Nanobody binding to a Clostridiaceae helicase helix-turn-helix domain-containing protein

Target sequence: MAGEKRKKVIIDNETRKVDEIAIDMLKNNIKIDEVSKEIEVSISTILGYVTDYIKEFGENGFNINLNDFYNEEEEETILKAINKVGYEKISLIKKELPDYIKYEAIRAVILKEFFKA

Starting nanobody, numbered sequentially along the chain: QVQLVESGGGLVQAGGSLRLSCAASGRIPRFYFTGWFRQAPGKEREFVAVVSYSGDDTDYAHSVKGRFTISRDNAKNTVYLQMNSLKPEDTAVYYCAVAVPSGGGYKVEYWGQGTQVTVSS

Predicted starting complex, target first:
């Protein structure tokens, strides 16, 4: 894995937030694992950035296969947990779930619900 | 992106019944609850009832429990509020809402335009 995680990156004479860079790279068809390595941010965090973007702007067109992160049983279990505690605090959702369900799966399920069918 | 259209409001005598409908246009994430809030003149908007996407989980305000029943028909993308044994204090504008659990309550993501319910003595 590339070095340290970062919240802010300076590009040229302007400061761009890491989430804006991640979104730009994904829209240019860079795979999420490569984005993660390049900007030194976890895949789970990047899925969160995409969710926030889609909620604000409603755009699709991201090159992410969300089904890679969970199976149908995990999806159902995650949706039930979200019905109990909401989706805004990911750690609360994680506490309702078996340990083998990773943050990436939770994030991917949430993101899928905001994608168009 | 989601529009909520209420119907079924009107004038009814105390003790009577009404059925409100909320038809949703657009896709609602399956982890949202859909339901009803109401606002009487001069008062704050208050929670009435919600139902989960599956229909398995419901929640009611204490003041309506036993008199109101919330249900949904996912084929029609519609949520219903059956209001029985209506009282003058039930008079309000009823708003359809799409919400998510937050901090022991619900955070509303989308509101409908509201439908008037008037209960006369």
């Amino acid at each position: 894995m590339a070095g340290e995680k970062r919240k802010k990156v300076i590009i040229d004479n302007e400061t761009r937030k890491v989430d804006e860079i991640a979104i730009d790279m994904l829209k240019n068809n860079i795979k999420i694992d490569e984005v993660s390595k390049e900007i030194e941010v976890s895949i789970s965090t990047i899925l969160g950035y995409v969710t926030d973007y889609i909620k604000e702007f409603g755009e699709n067109g991201f090159n992410i296969n969300l089904n890679d992160f969970y199976n149908e049983e995990e999806e159902e279990t995650i949706l039930k947990a979200i019905n109990k505690v909401g989706y805004e605090k990911i750690s609360l959702i994680k506490k309702e779930l078996p340990d083998y369900i990773k943050y990436e799966a939770i994030r991917a399920v949430i993101l899928k619900e905001f994608f168009k069918a | 992106q989601v529009q909520l259209v209420e119907s079924g409001g009107g004038l009814v005598q105390a003790g009577g019944s009404l059925r409100l409908s909320c038809a949703a246009s657009g896709r609602i994430p399956r982890f949202y609850f859909t339901g009803w809030f109401r606002q009487a003149p001069g008062k704050e908007r208050e929670f009435v009832a919600v139902v989960s996407y599956s229909g398995d989980d419901t929640d009611y305000a204490h003041s309506v429990k036993g008199r109101f029943t919330i249900s949904r028909d996912n084929a029609k993308n519609t949520v219903y509020l059956q209001m029985n044994s209506l009282k003058p204090e039930d008079t309000a504008v009823y708003y359809c809402a799409v919400a998510v659990p937050s901090g022991g309550g619900y955070k509303v993501e989308y509101w409908g335009q509201g439908t008037q319910v008037t209960v006369s003595s």

Every structure and change in binding described here is a computed prediction, not a measurement.

Round 1. Is any binding penalty predicted from changing the nanobody's CDR1 residue Phe33 to Trp? Result: None; it's a predicted bonus. Phe33 rests against the target's helical Asn83. Trp keeps that contact and adds a hydrogen bond to the Asn83 backbone, which Phe cannot make and which may contribute. This variant becomes the template, the best design so far and the basis for further changes.

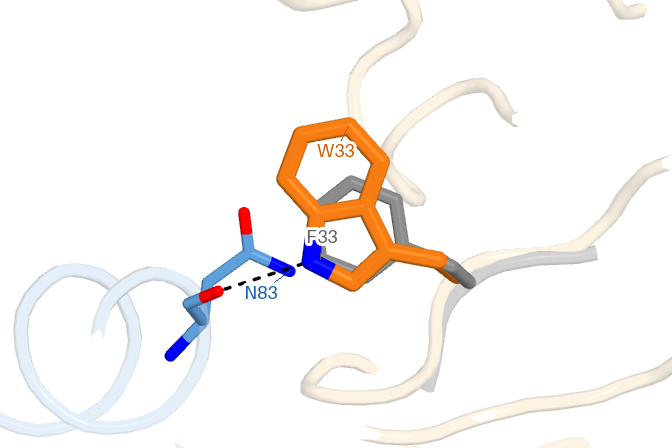
Phe33 to Trp beside target Asn83, with the old side chain gray, the new one orange and target residues blue. These views use one predicted model apiece and draw its polar contacts as dashes; only those that persist from model to model count as bonds in the text.

Round 2. With CDR1's Arg30 changed to Lys, is the nanobody predicted to bind less well than the template? Result: Yes, less well. Arg30 forms salt bridges with the target's helical Glu75 and Glu113. Lys still touches Leu79 and Glu113 but loses the bridges, suggesting that Arg's reach and broad charged tip matter beyond charge alone. Arg30 stays.

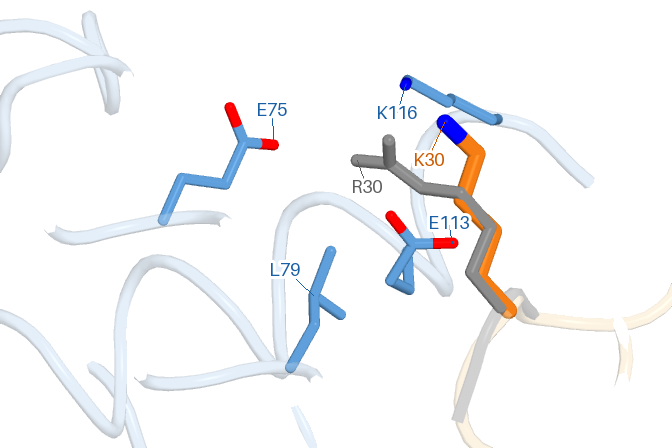
Arg30 to Lys, with target Glu75, Leu79, Glu113 and Lys116.

Round 3. Say whether changing Glu109 to Met, in CDR3, raises predicted binding. Result: It doesn't; it lowers it sharply. Glu109 lies near the target's like-charged Glu88, so removing its charge might seem helpful, yet the variant cannot be placed reliably on the target. The contacts don't explain this loss. Glu109 stays.

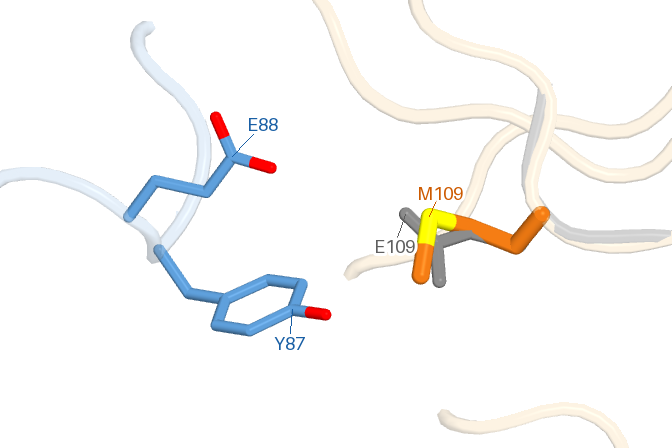
Glu109 to Met, laid onto the template's pose, with target Tyr87 and Glu88.

Round 4. True or false: changing Phe31 to Gln, in CDR1, is predicted to make binding less tight. Result: True, much less tight. Phe31 nestles among the target's Ile82, Tyr87, Ile110, Glu113 and Phe114, while the Gln variant has no dependable binding position. This largely hydrophobic patch probably offers a polar amide little in exchange for the water it sheds. Phe31 stays.

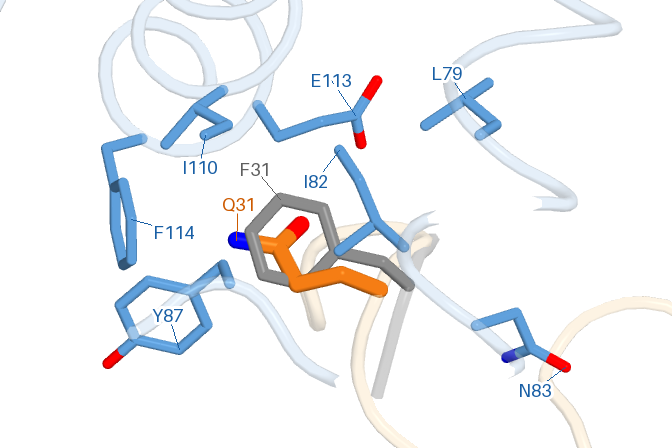
Phe31 to Gln, laid onto the template's pose, with target Ile82, Tyr87, Ile110, Glu113 and Phe114.

Round 5. Should Lys107 to Asn, in CDR3, be considered a predicted gain-of-binding change? Result: No, it is about neutral. A salt bridge to the target's loop residue Glu88 becomes a hydrogen bond, so a neutral polar partner seems to serve about as well. The template keeps Lys107.

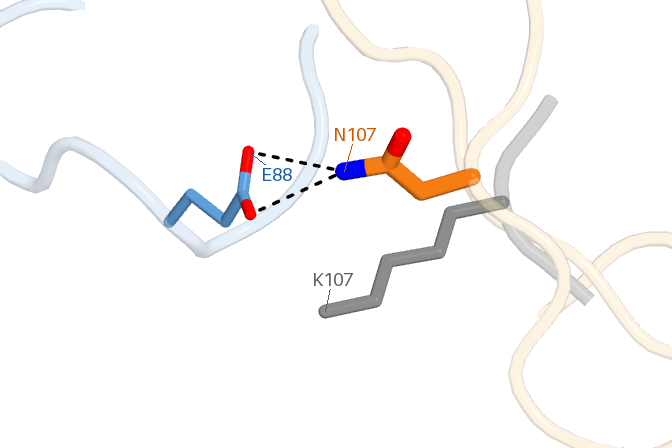
Lys107 to Asn, with target Glu88.

Round 6. Is any binding penalty expected from Arg27 to Gln, in CDR1? Result: None to speak of, and no bonus either. Arg27 makes a salt bridge and a hydrogen bond with the target's Glu113, but also lies against the like-charged Lys116. Gln only grazes Lys116 and Ala117, so lost attraction and relieved repulsion may cancel. Arg27 stays.

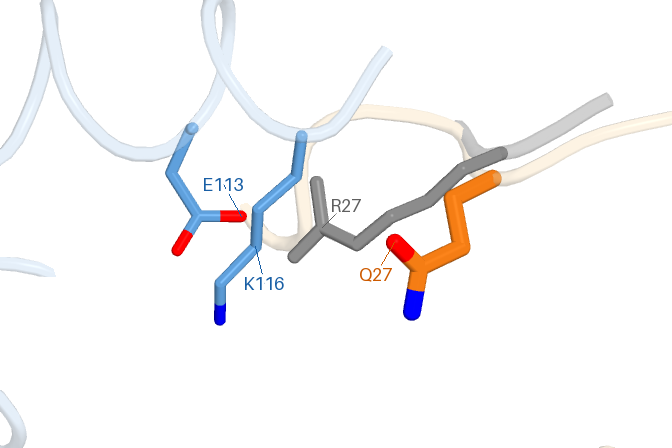
Arg27 to Gln, with target Glu113 and Lys116.

Round 7. With CDR3's Ser102 changed to Gly, is the nanobody predicted to bind less well? Result: No, about as well. Ser102 only brushes the target's Glu88, and Gly makes no lasting contact, so there is apparently little to lose. The template is unchanged.

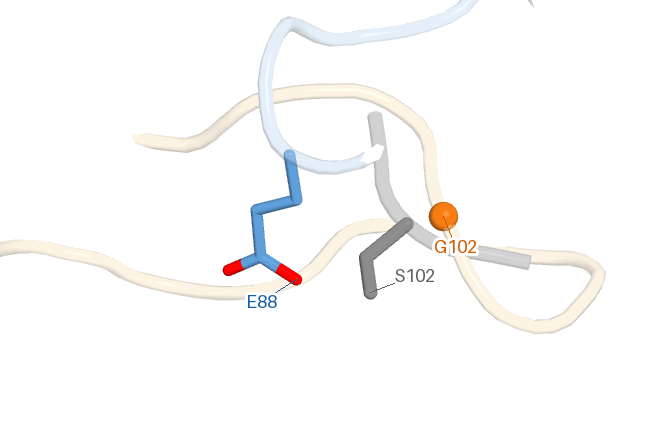
Ser102 to Gly, with target Glu88.

Round 8. Say whether Phe31 to Met raises predicted binding. Result: It doesn't; binding is roughly flat. Flexible, nonpolar Met keeps the contacts with the target's Ile82, Tyr87, Glu113 and Phe114, but not Ile110. A backbone hydrogen bond to Asn83 passes from nanobody position 31 to Arg30, and the nanobody's Pro29 loses contact with Phe114. The patch seems not to require an aromatic ring, though Phe31 stays.

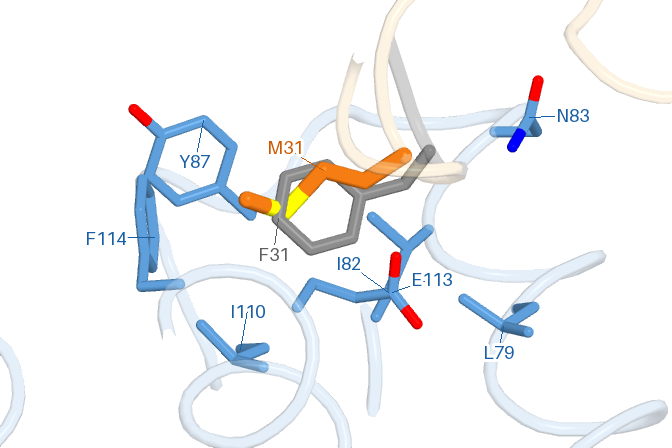
Phe31 to Met, with target Ile82, Asn83, Tyr87, Ile110, Glu113 and Phe114.

Round 9. True or false: changing Val100 to Tyr, in CDR3, is predicted to make binding less tight. Result: False; the prediction is tighter binding. Val100 touches the target's Tyr87, whereas the larger Tyr also reaches Glu88. Broader coverage of this loop plausibly outweighs the packing that the nanobody's Trp33 loses against Asn83. Tyr100 joins Trp33 in the template.

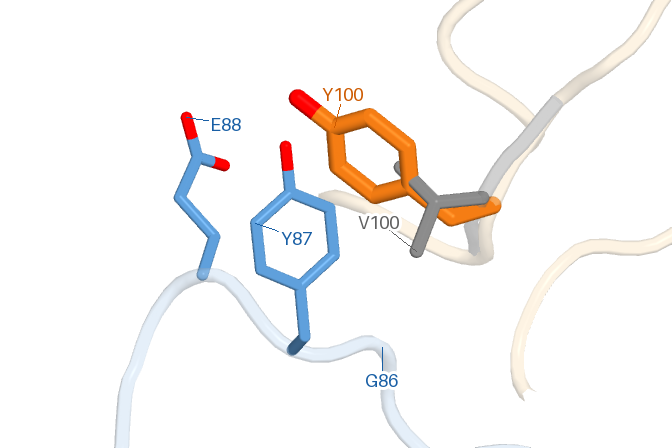
Val100 to Tyr, with target Gly86, Tyr87 and Glu88.

Round 10. Should Phe31 to Lys be considered a predicted gain-of-binding change? Result: No, it brings a large loss. Phe's contacts with the target's hydrophobic patch give way to an uncertain binding arrangement. Burying a charge there is probably too costly, even with the target's Glu113 nearby. Phe31 stays.

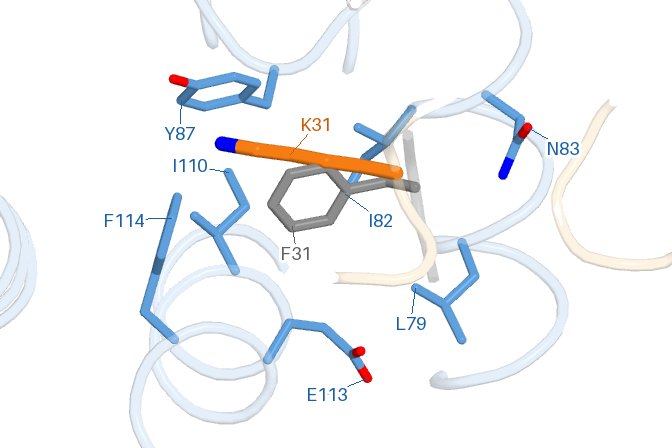
Phe31 to Lys, laid onto the template's pose, with target Ile82, Tyr87, Ile110, Glu113 and Phe114.

Round 11. Is any binding penalty predicted from Pro29 to Ile, in CDR1? Result: Yes, a heavy one. Ile touches the target's Glu113 and Phe114 just as Pro does, but the nanobody shifts. Its Tyr32 and Glu109 lose the hydrogen bonds they make to target Tyr87 in the current template, and Ser102 loses one to Glu88. Proline's rigid ring may hold CDR1 in a shape that positions the wider interface. Pro29 stays.

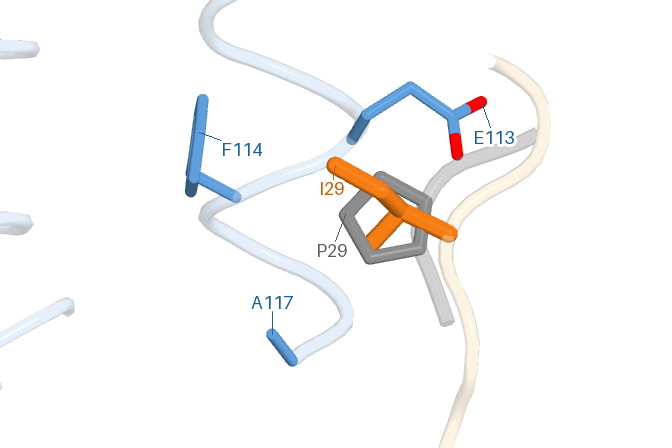
Pro29 to Ile, with target Glu113, Phe114 and Ala117.

Round 12. With Trp33 changed to Thr, is the nanobody predicted to bind less well? Result: Yes, less well. Trp33 hydrogen-bonds to the target's Asn83, whereas Thr, probably too short, makes no stable contact. The hydrogen bonds from nanobody Ser102 to target Glu88 and from Glu109 to target Tyr87 also disappear. Trp33 stays.

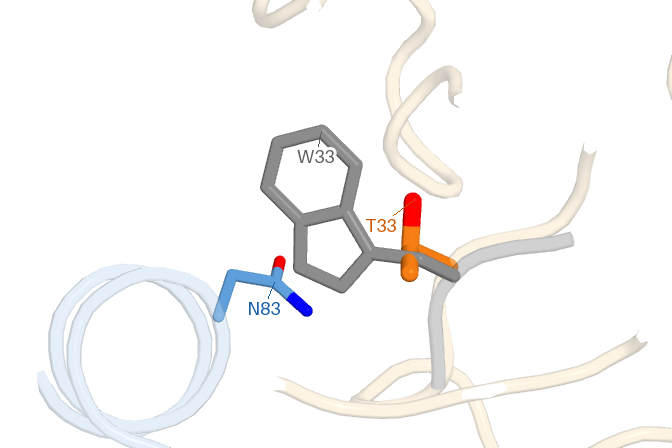
Trp33 to Thr, with target Asn83.

Round 13. Say whether Phe31 to Tyr raises predicted binding. Result: It doesn't; it lowers it greatly. Tyr adds only a hydroxyl to the ring lying among the target's Ile82, Ile110 and Phe114, yet no trustworthy placement emerges. The patch may lack either room or a bonding partner for that group. Phe31 stays.

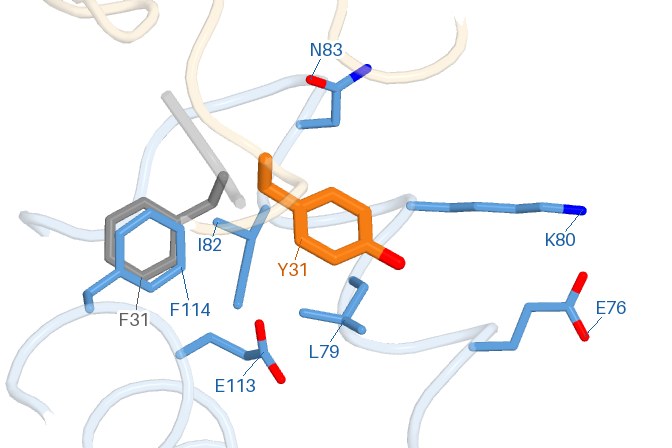
Phe31 to Tyr, with target Leu79, Ile82, Asn83, Glu113 and Phe114.

Round 14. True or false: changing Phe31 to Val is predicted to make binding less tight. Result: False; it is predicted to tighten it. Val gives up the target's Ile110 but retains Ile82, Tyr87, Glu113 and Phe114. The nanobody's Tyr53 now meets target Asn83, although Arg30 comes near the like-charged Lys112. A compact nonpolar side chain may let the surfaces settle together better. Val31 enters the template.

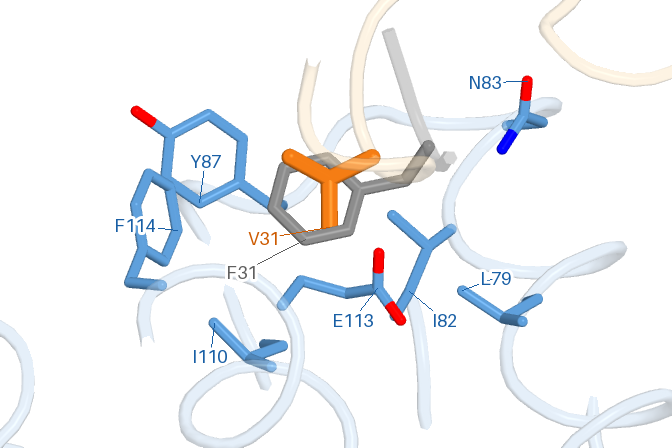
Phe31 to Val, with target Ile82, Asn83, Tyr87, Ile110, Glu113 and Phe114.

Round 15. Should Tyr53 to Phe, in CDR2, be considered a predicted gain-of-binding change? Result: No, it is about neutral. Tyr53 leans against the target's Asn83, while Phe only skims it. Neither the hydroxyl nor the closer contact seems to count for much. Tyr53 stays.

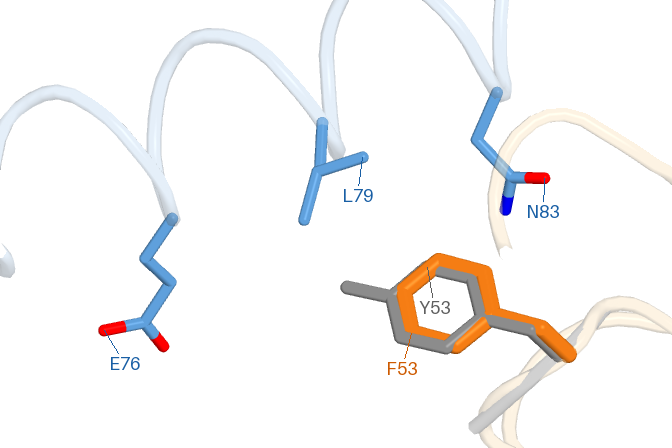
Tyr53 to Phe, with target Glu76, Leu79 and Asn83.

Round 16. Is any binding penalty expected from Val31 to Gln? Result: Yes, a severe one. Val31 fits against the target's Ile82, Tyr87, Glu113 and Phe114, while Gln again leaves the nanobody's position in doubt. Since similarly sized Met is tolerated in round 8, polarity is a likelier cause than size. Val31 stays.

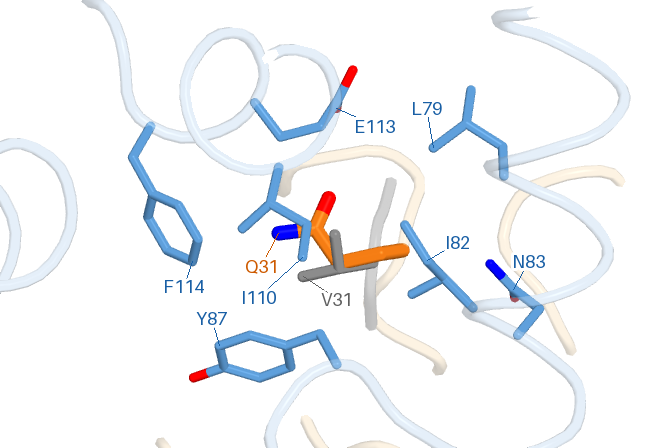
Val31 to Gln, laid onto the template's pose, with target Ile82, Tyr87, Glu113 and Phe114.

Round 17. With Ser102 changed to Asn, is the nanobody predicted to bind less well? Result: No, about as well. Asn turns a glancing contact with the target's Glu88 into a hydrogen bond, which may be worth little more than the bonds to water it replaces. As with Gly, the position seems forgiving. Ser102 stays.

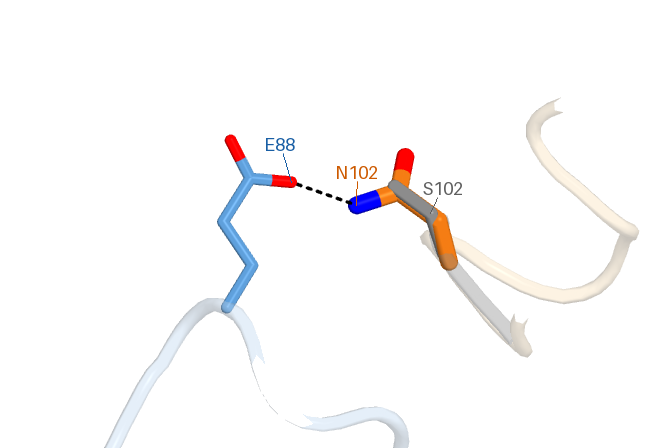
Ser102 to Asn, with target Glu88.

Round 18. Say whether Trp33 to Leu raises predicted binding. Result: It doesn't; binding is roughly flat. Leu replaces the hydrogen bond to the target's Asn83 backbone with packing against that residue. Meanwhile, the nanobody's Asp57 gains a salt bridge to target Lys80, and Tyr53 loses contact with Asn83. Trp's hydrogen bond thus seems replaceable, perhaps because the new contacts compensate. Trp33 stays.

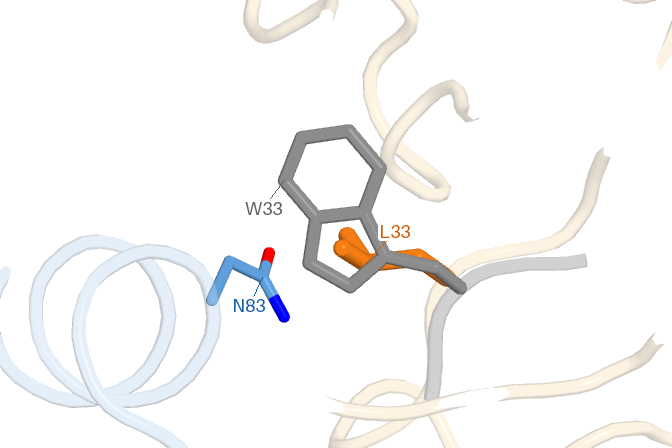
Trp33 to Leu, with target Asn83.

The best design overall is the template from round 14, carrying Phe31 to Val, Phe33 to Trp and Val100 to Tyr. It is predicted to bind far better than the starting nanobody, with a confidently modelled interface.

Final sequence: QVQLVESGGGLVQAGGSLRLSCAASGRIPRVYWTGWFRQAPGKEREFVAVVSYSGDDTDYAHSVKGRFTISRDNAKNTVYLQMNSLKPEDTAVYYCAVAYPSGGGYKVEYWGQGTQVTVSS

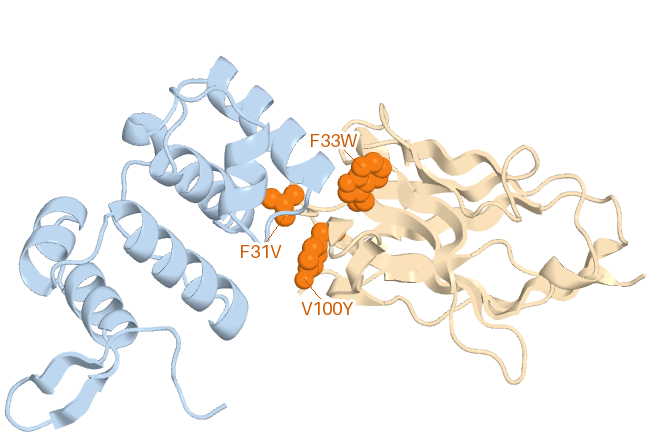
The final complex, with the target pale blue, the nanobody pale orange and side chains that differ from the start as orange spheres.

The predictions favor an interface carried mainly by CDR1. Nanobody position 31 needs a nonpolar side chain against the target's Ile82, Tyr87 and Phe114: Val does best, and Phe and Met are workable. They also favor Pro29 beside target Glu113 and Phe114, Arg30 bridging Glu75 and Glu113, and Trp or Leu at position 33 reaching Asn83. In CDR3, they favor Tyr100 across the target's Tyr87 and Glu88, and keeping Glu109, though its role is unclear.

Nanobody positions 27, 53, 102 and 107 tolerate the changes tried, so an individual hydrogen bond or salt bridge need not improve predicted binding. The choices to avoid, by these predictions, are above all Gln, Lys or Tyr at 31, Ile at 29 and Met at 109, followed by Lys at 30 and Thr at 33.